# A nanobody against a putative gamma-glutamylcyclotransferase from Croceicoccus

Target sequence: MLRHLFLYGTLQADTDTPMARWLAPKLRRAHRASLAGRLIAVASRGGYYPALMTVGDHRRVQGTLVQAALSPRDWRILDRYEGAEYRRERVWVRAPDGVVRADVYRWAGARPPGTVPIWHGDFPQWLAERGASPYRGS

Starting nanobody: EVQLVESGGGLVQPGGSLRLSCAASDYLSSFPLVGWYRQAPGKGREFVAAILSAGDKIYADSVKGRFTISRDNSKNTVYLQMNSLRAEDTAVYYCAADTGSRSGLSYWGQGTQVTVSS

Structure prediction before any mutation:
Amino acid sequence: MLRHLFLYGTLQADTDTPMARWLAPKLRRAHRASLAGRLIAVASRGGYYPALMTVGDHRRVQGTLVQAALSPRDWRILDRYEGAEYRRERVWVRAPDGVVRADVYRWAGARPPGTVPIWHGDFPQWLAERGASPYRGS
Amino acid sequence: EVQLVESGGGLVQPGGSLRLSCAASDYLSSFPLVGWYRQAPGKGREFVAAILSAGDKIYADSVKGRFTISRDNSKNTVYLQMNSLRAEDTAVYYCAADTGSRSGLSYWGQGTQVTVSS
Repeated sequence: MLRHLFLYGTLQADTDTPMARWLAPKLRRAHRASLAGRLIAVASRGGYYPALMTVGDHRRVQGTLVQAALSPRDWRILDRYEGAEYRRERVWVRAPDGVVRADVYRWAGARPPGTVPIWHGDFPQWLAERGASPYRGS
Repeated sequence: EVQLVESGGGLVQPGGSLRLSCAASDYLSSFPLVGWYRQAPGKGREFVAAILSAGDKIYADSVKGRFTISRDNSKNTVYLQMNSLRAEDTAVYYCAADTGSRSGLSYWGQGTQVTVSS
């Protein structure tokens, strides 16, 4: 069953993470898209990660809308990968073909200290502006 | 910084078995996903198997029933038992660790060659 999924962080194809490589063959019809919400960057060891804090804000979060061909087991794997700090919920997403209902992983844990707002809502662009790398490998 | 070192590759006949090991310089149990990927000559790197921090194991369809992933947290090592090997399993096998959405980092090993040839 195909479901719309909004990706704004490390699961987007251009991040090339191990989980993104597992997910990619199950995704179809990627489009740039946005939702109303507030995005922050959280500092961690070796880099930054994004957190969608608020849905329905006057600000926009930029990302990729995909059609996900995931089995119920695949959805459980993805939920467990995202962990307890993120909750999957249905939201309205603005895409080139109109507004659609999509799943997104929203931050649901305690607010981390030392966070930085991403005012333009685009995590990859925010990283590029700072010269930051999302990861280090040997 | 995390270092991943693969071992256990080699030359084996079709139908044979190999056990790959991936030793890490940091606790693998802290990573949401640790797994094995492979790259054949002239091809892209493809998913083989992974184990989540929660214990879930996932396999590519092409290896289900033949390969088994496991983790020994006390040795900080992930294993890939490869049975009933076929010529199409020939590739460089990479260990990878994904720090999850909370850090956005991933680590890749240098790779170990597996060659299945009669």

The site spans two helical stretches of the target, one carrying Pro18, Met19, Arg21 and Trp22, the other Arg73, Ile77, Arg80 and Tyr81. The nanobody's framework rests against the first and CDR2 against the second, while CDR3 reaches across toward target Tyr49 and Glu85. Every structure and binding outcome here is computed, not measured.

Numbering is sequential along each chain, not by an antibody scheme. Each round is compared with the parent, the best design so far. Swapped residues belong to the binder, and the partners they touch belong to the target.

## CDR3 and the surface around target Tyr81 and Glu85

Round 1 makes p.Asp98Asn in CDR3, where the aspartate lies against Pro18 and hydrogen-bonds to Tyr81 and the Met19 backbone. The swap is predicted to be very harmful, and no reliable pose emerges. Met19 sits near the start of a helix, where exposed backbone NH groups probably suit a carboxylate better than a neutral amide.

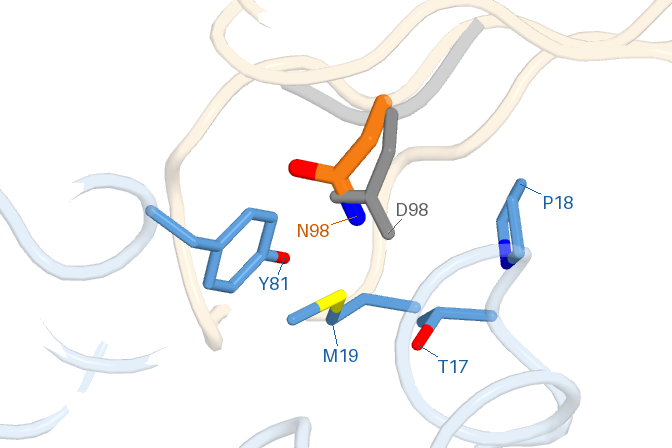
The p.Asp98Asn variant on the parent's pose near target Pro18, Met19 and Tyr81, with the old side chain gray, the new one orange and target residues blue. Only one of the repeated predictions is pictured each time, with dashes for its possible hydrogen bonds; a bond that most other predictions lack is treated as absent in the text.

Round 2 tries p.Arg102Ile + p.Tyr107His, both in CDR3. Arg102 rests against Tyr49 and Trp107 and forms a salt bridge with Glu85, whereas binder Tyr107 has no lasting contact. The pair is predicted to be harmful. Ile102 makes a backbone bond to Thr10 and His107 bonds to the Gly137 backbone, but the salt bridge goes, as does binder Ser101's bond to Glu82. Those losses may outweigh the gains.

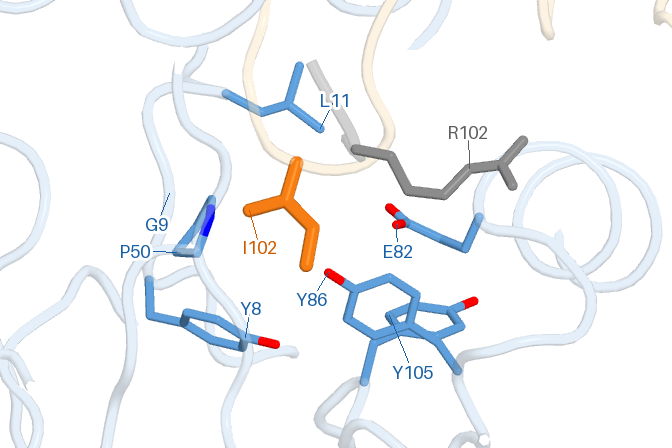
The p.Arg102Ile swap on the new pose, near target Tyr8, Pro50, Glu82 and Tyr86.

In round 3, p.Arg102Gln + p.Ser103Gly replaces the same arginine and a serine that only grazes Ser44 and Tyr49. The combination is predicted to be helpful and becomes the parent. Gln102 settles among Tyr8, Pro50 and Tyr86 and hydrogen-bonds to Glu82, while the backbone at both positions bonds to Thr10. Glycine may let the loop bend more freely, though this round cannot divide the credit.

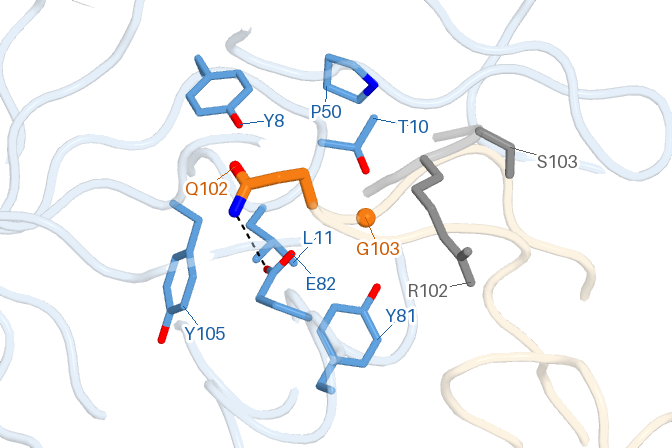
The p.Arg102Gln + p.Ser103Gly swaps on the new pose, near target Tyr8, Thr10, Tyr81 and Glu82.

Round 4 introduces p.Thr99Tyr at a CDR3 residue that just brushes Ser44 and Arg45. It is predicted to be harmless, with no clear gain, so the parent stays. The tyrosine hydrogen-bonds to Ser44 and leans on Arg45 and Tyr49. There is evidently room for a ring, but extra contact need not improve a design.

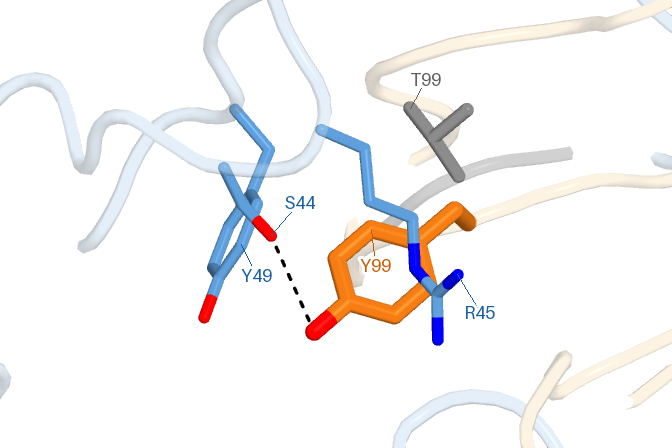
The p.Thr99Tyr swap beside target Ser44, Arg45 and Tyr49.

Round 5, p.Gln102Arg, gives up the glutamine that engages Tyr8, Thr10, Pro50, Glu82 and Tyr86. The change is predicted to be helpful and is carried forward. Arginine recovers the Glu85 salt bridge and lies against Tyr49, Tyr86 and Trp107, an acidic and aromatic setting that likely suits its flat, positive tip. The new parent differs from the start only by Gly103, whose backbone now bonds to Ser44, so that glycine earns credit of its own.

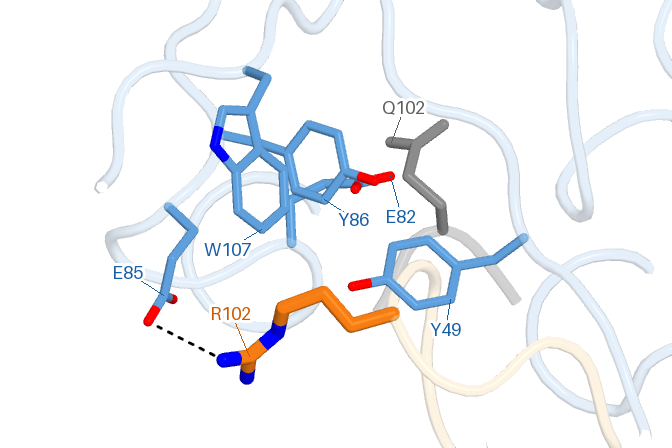
The p.Gln102Arg swap on the new pose, among target Tyr49, Glu85, Tyr86 and Trp107.

Round 6 tests p.Ser101Ala, removing a hydroxyl that bonds to Glu82 from a residue that also touches Tyr86. In this parent, the swap is predicted to be harmful. Alanine keeps only the Tyr86 contact, and apparently nothing here makes up for the lost bond.

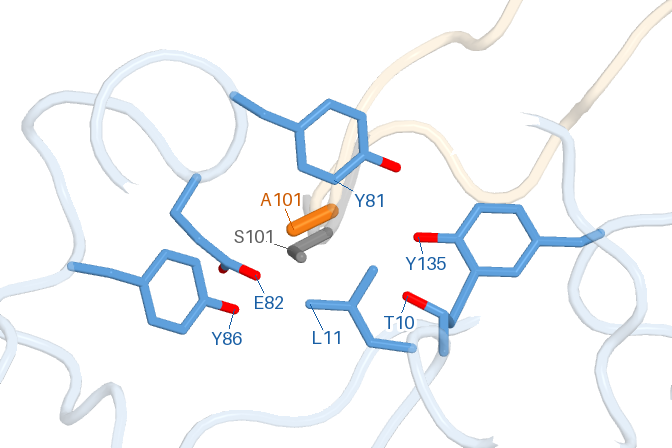
The p.Ser101Ala swap near target Tyr81, Glu82 and Tyr86.

Round 7 combines p.Arg102Ile + p.Gly104Lys. The arginine holds Glu85 and the surrounding aromatics, and the glycine skims Thr10, Tyr48, Tyr49 and Tyr135. Together they are predicted to be very harmful. Ile102 scarcely reaches Tyr49, Lys104 finds no steady partner, and binder Ser101 loses Glu82. Both the missing charge pair and a less flexible turn could contribute.

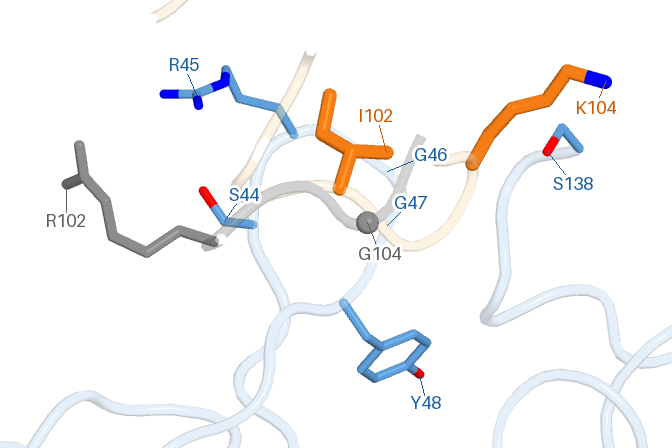
The p.Arg102Ile + p.Gly104Lys swaps on the new pose, near target Ser44, Arg45 and Tyr48.

Round 8 is p.Arg102Ser + p.Ser106Gly. Besides the Glu85-bound arginine, it replaces a CDR3 serine that touches Thr17 and Pro18 and bonds to the backbone of Tyr135 and Gly137. The prediction is that this is harmful. Ser102 bonds to Thr10 and Glu82, and Gly106 to the Arg136 backbone. These probably fall short of replacing the salt bridge and the lost packing.

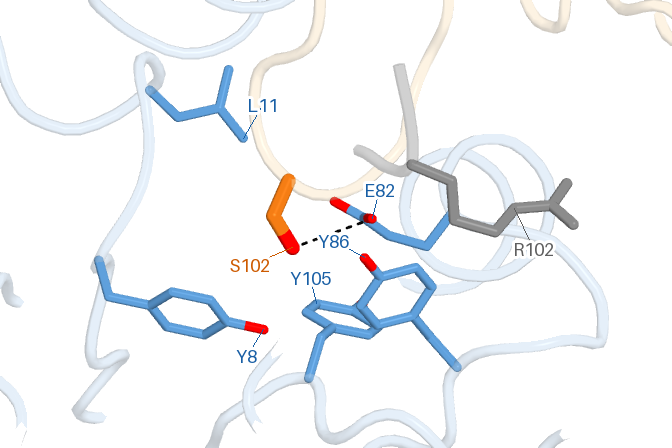
The p.Arg102Ser swap on the new pose, near target Tyr8, Glu82 and Tyr86.

## The target's C-terminal loop and Arg80 helix

Round 9 makes p.Leu105Phe + p.Ser106Asn. The leucine rests on Gly137, and the serine links Pro18 with the target's C-terminal loop. These swaps are predicted to be harmful. The pose shifts: Phe105 meets Arg45, Asn106 touches Tyr135 and Gly137 without the former hydrogen bonds, and binder Tyr37 loses Pro18 and Arg21. The added bulk may displace the framework.

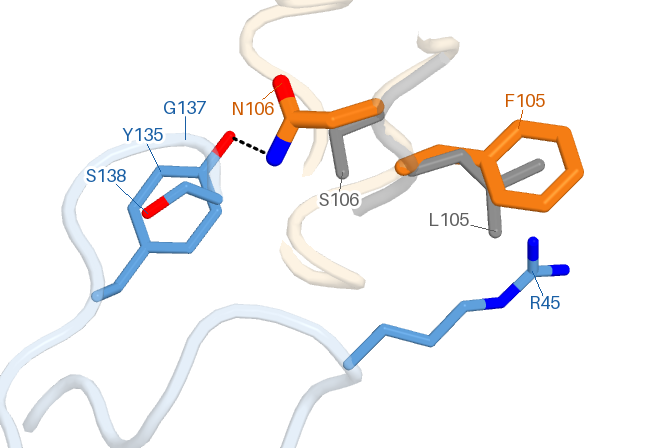
The p.Leu105Phe + p.Ser106Asn swaps on the new pose, near target Arg45, Tyr135 and Gly137.

In round 10, p.Asp56Trp + p.Ser106Tyr changes that serine again, along with a CDR2 aspartate that touches Ile77 and pairs with Arg80. A very harmful effect is predicted. Trp56 spreads over Arg73, Arg76, Ile77 and Arg80, while Tyr106 lies on Asp16, Thr17 and Pro18. The rings seem a poor trade for a salt bridge and the bonds to the C-terminal loop, though either swap could dominate.

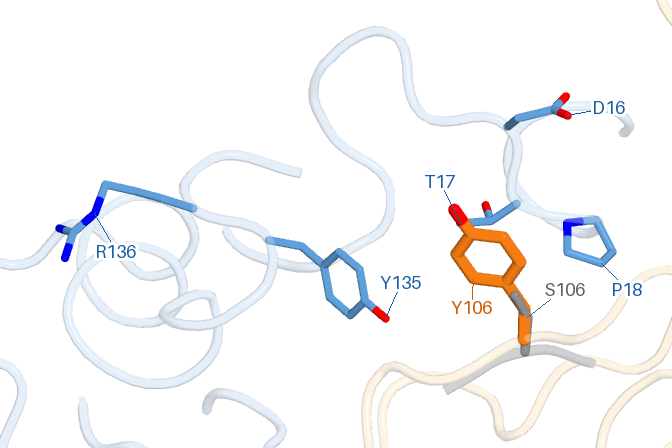
The p.Ser106Tyr swap near target Asp16, Thr17, Pro18 and Tyr135.

Round 11 moves to CDR1 with p.Pro32Phe, where proline contacts Tyr81. The swap is predicted to be harmless but no better, and is not kept. Phenylalanine reaches Met19, Ile77, Arg80 and Tyr81 in a different pose. The contacts do not explain why the broader footprint brings no gain.

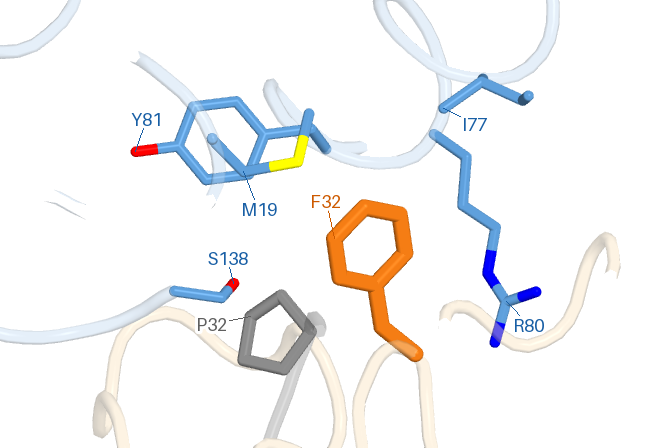
The p.Pro32Phe swap among target Met19, Ile77, Arg80 and Tyr81.

Round 12 pairs p.Ala54Asp + p.Ser101Ala. Ala54, in CDR2, bonds to Arg80 through its backbone, and Ser101 bonds to Glu82 and touches Tyr86. This pair is predicted to be very helpful and becomes the parent. Asp54 forms a salt bridge with Arg80, and binder Asp56 gains one with Arg73. Ala101 nestles against Tyr81, Glu82 and Tyr86 with a backbone bond to Tyr81, while CDR1 loses its contacts with Met19 and Tyr81.

Because Ala101 alone was predicted to harm the same parent, Asp54 makes the difference, probably by matching the helix's positive charge. Whether it needs the alanine is untested.

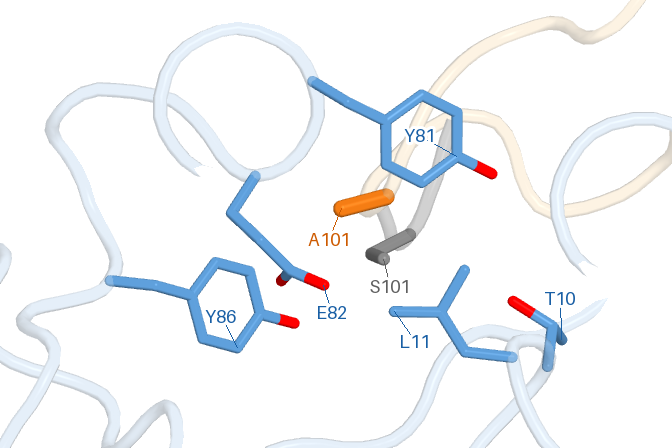
The p.Ser101Ala swap near target Tyr81, Glu82 and Tyr86.

## The flanks of CDR3 and CDR2

Round 13 applies p.Thr99Asp to a threonine only loosely touching Arg45. It is predicted to be very harmful, leaving no dependable pose. A nearby target arginine does not guarantee a salt bridge. Since tyrosine was tolerated in an earlier parent, the trouble may be a second negative charge beside binder Asp98.

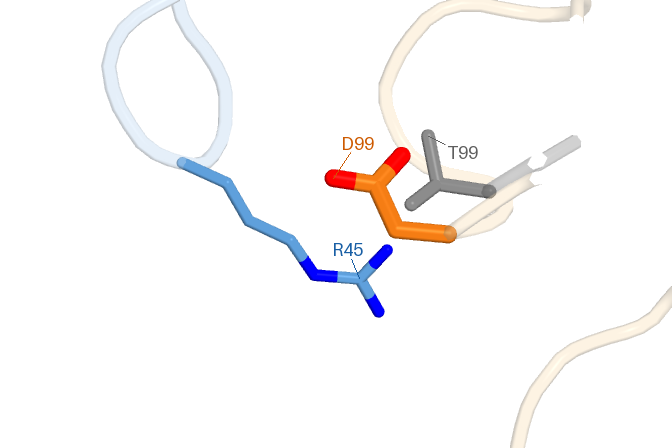
The p.Thr99Asp variant on the parent's pose, beside target Arg45.

Round 14, p.Gly100Leu + p.Gly103Thr, replaces two CDR3 glycines, the first grazing Tyr81 and the second bonding to Ser44 through its backbone. The result is predicted to be very harmful. Leu100 makes only glancing contacts. Thr103 keeps its bond, but binder Arg102 loses its own to Ser44, and binder Ala101 leaves Tyr86. The loop may need a shape that glycine adopts more easily.

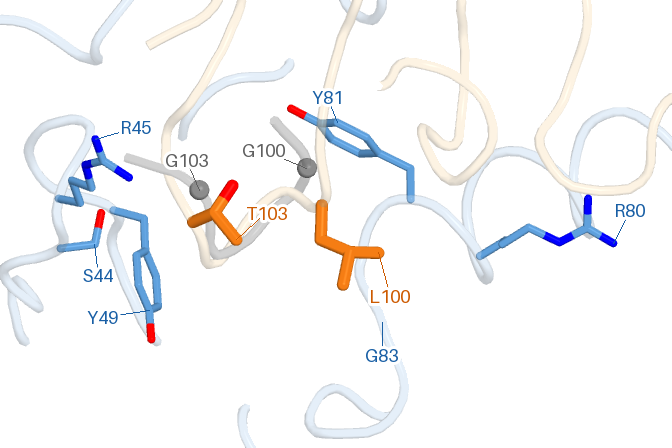
The p.Gly100Leu + p.Gly103Thr swaps near target Ser44, Tyr49, Arg80 and Tyr81.

Round 15 tries p.Ile58Pro + p.Leu105Val. Ile58, in CDR2, sits against Trp22 and Ile77, and Leu105 now rests on Tyr135 and Arg136. The pair is predicted to be very harmful, and the complex cannot be placed with confidence. Proline could distort the CDR2 backbone and valine shortens the reach, but their effects are not separated.

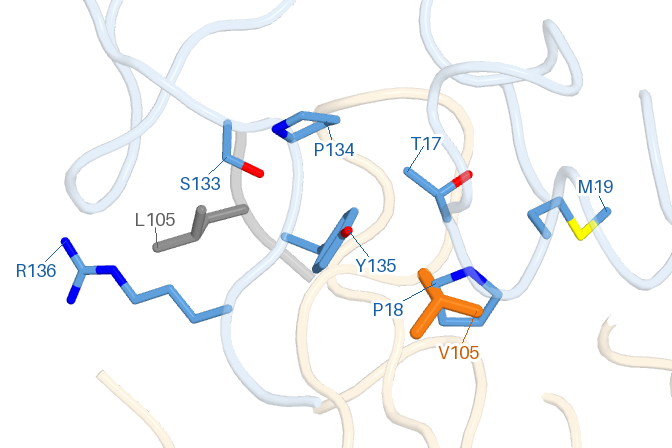
The p.Leu105Val swap, with the variant on the parent's pose, near target Pro134, Tyr135 and Arg136.

Round 16 changes that leucine on Tyr135 and Arg136 alone, with p.Leu105Tyr. This is predicted to be harmful. Tyrosine keeps both partners and adds Gly46 and Gly47, yet binder Ile58 loses Ile77 and binder Trp108 loses Ser138. Accommodating the ring may loosen the fit elsewhere.

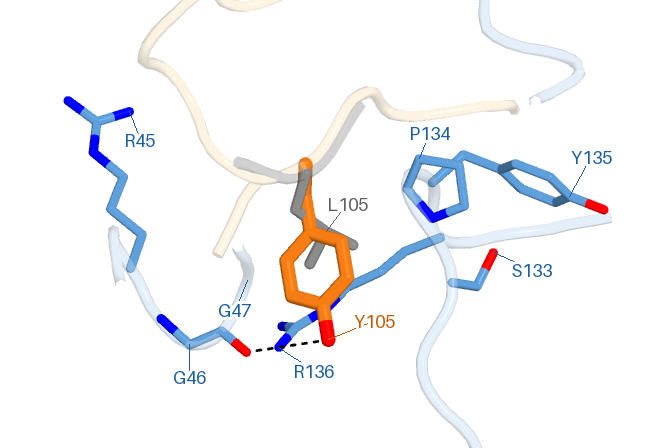
The p.Leu105Tyr swap near target Gly46, Gly47, Tyr135 and Arg136.

Round 17 makes p.Ser53Asn + p.Ala96Trp. The CDR2 serine lightly touches Arg80, and the alanine at the base of CDR3 lies against Pro18. The swaps are predicted to be very harmful, yielding no trustworthy pose. Tryptophan plausibly crowds Pro18, although Asn53 may share the blame.

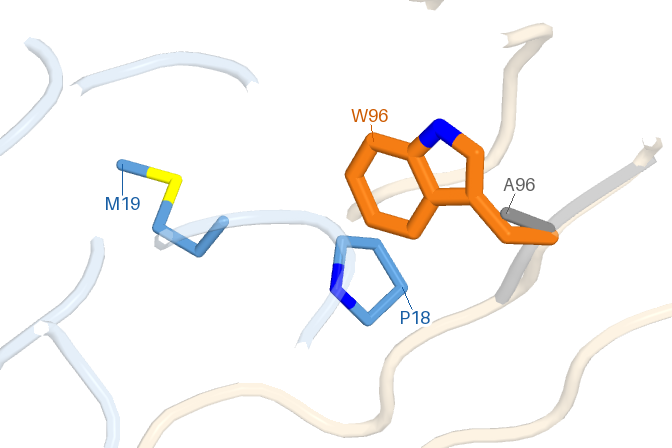
The p.Ala96Trp swap, with the variant on the parent's pose, beside target Pro18 and Met19.

## What the target wants

The best design comes from round 12 and carries p.Ala54Asp + p.Ser101Ala + p.Ser103Gly. It is predicted to be far better than the start, with a confidently modelled interface.

Final nanobody: EVQLVESGGGLVQPGGSLRLSCAASDYLSSFPLVGWYRQAPGKGREFVAAILSDGDKIYADSVKGRFTISRDNSKNTVYLQMNSLRAEDTAVYYCAADTGARGGLSYWGQGTQVTVSS

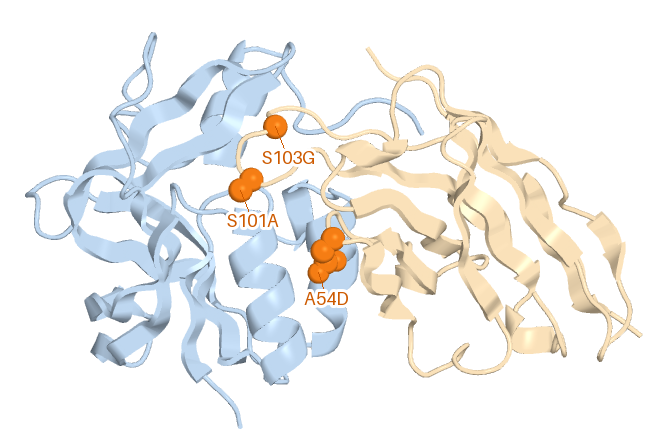
The final complex, with the target pale blue, the binder pale orange and side chains that differ from the start as orange spheres.

The predictions favor charges with specific partners: binder Asp54 and Asp56 facing target Arg80 and Arg73, binder Asp98 at the Met19 backbone and Tyr81, and binder Arg102 at Glu85 and its aromatic neighbors. Binder Tyr37, Ala96 and Trp108 surround target Pro18, while binder Phe47, Leu52 and Ile58 provide hydrophobic cover for Trp22 and Ile77.

Within CDR3, they favor glycine at 103 and, on the evidence of paired swaps, glycines at 100 and 104 and serine at 106. Leucine is preferred at 105, and alanine at 101 is supported only alongside Asp54. They argue against neutralizing 98, acidifying 99, or placing bulky rings at 105 and probably at 56, 96 and 106. Aromatics at 32 and 99 are tolerated but bring no predicted gain.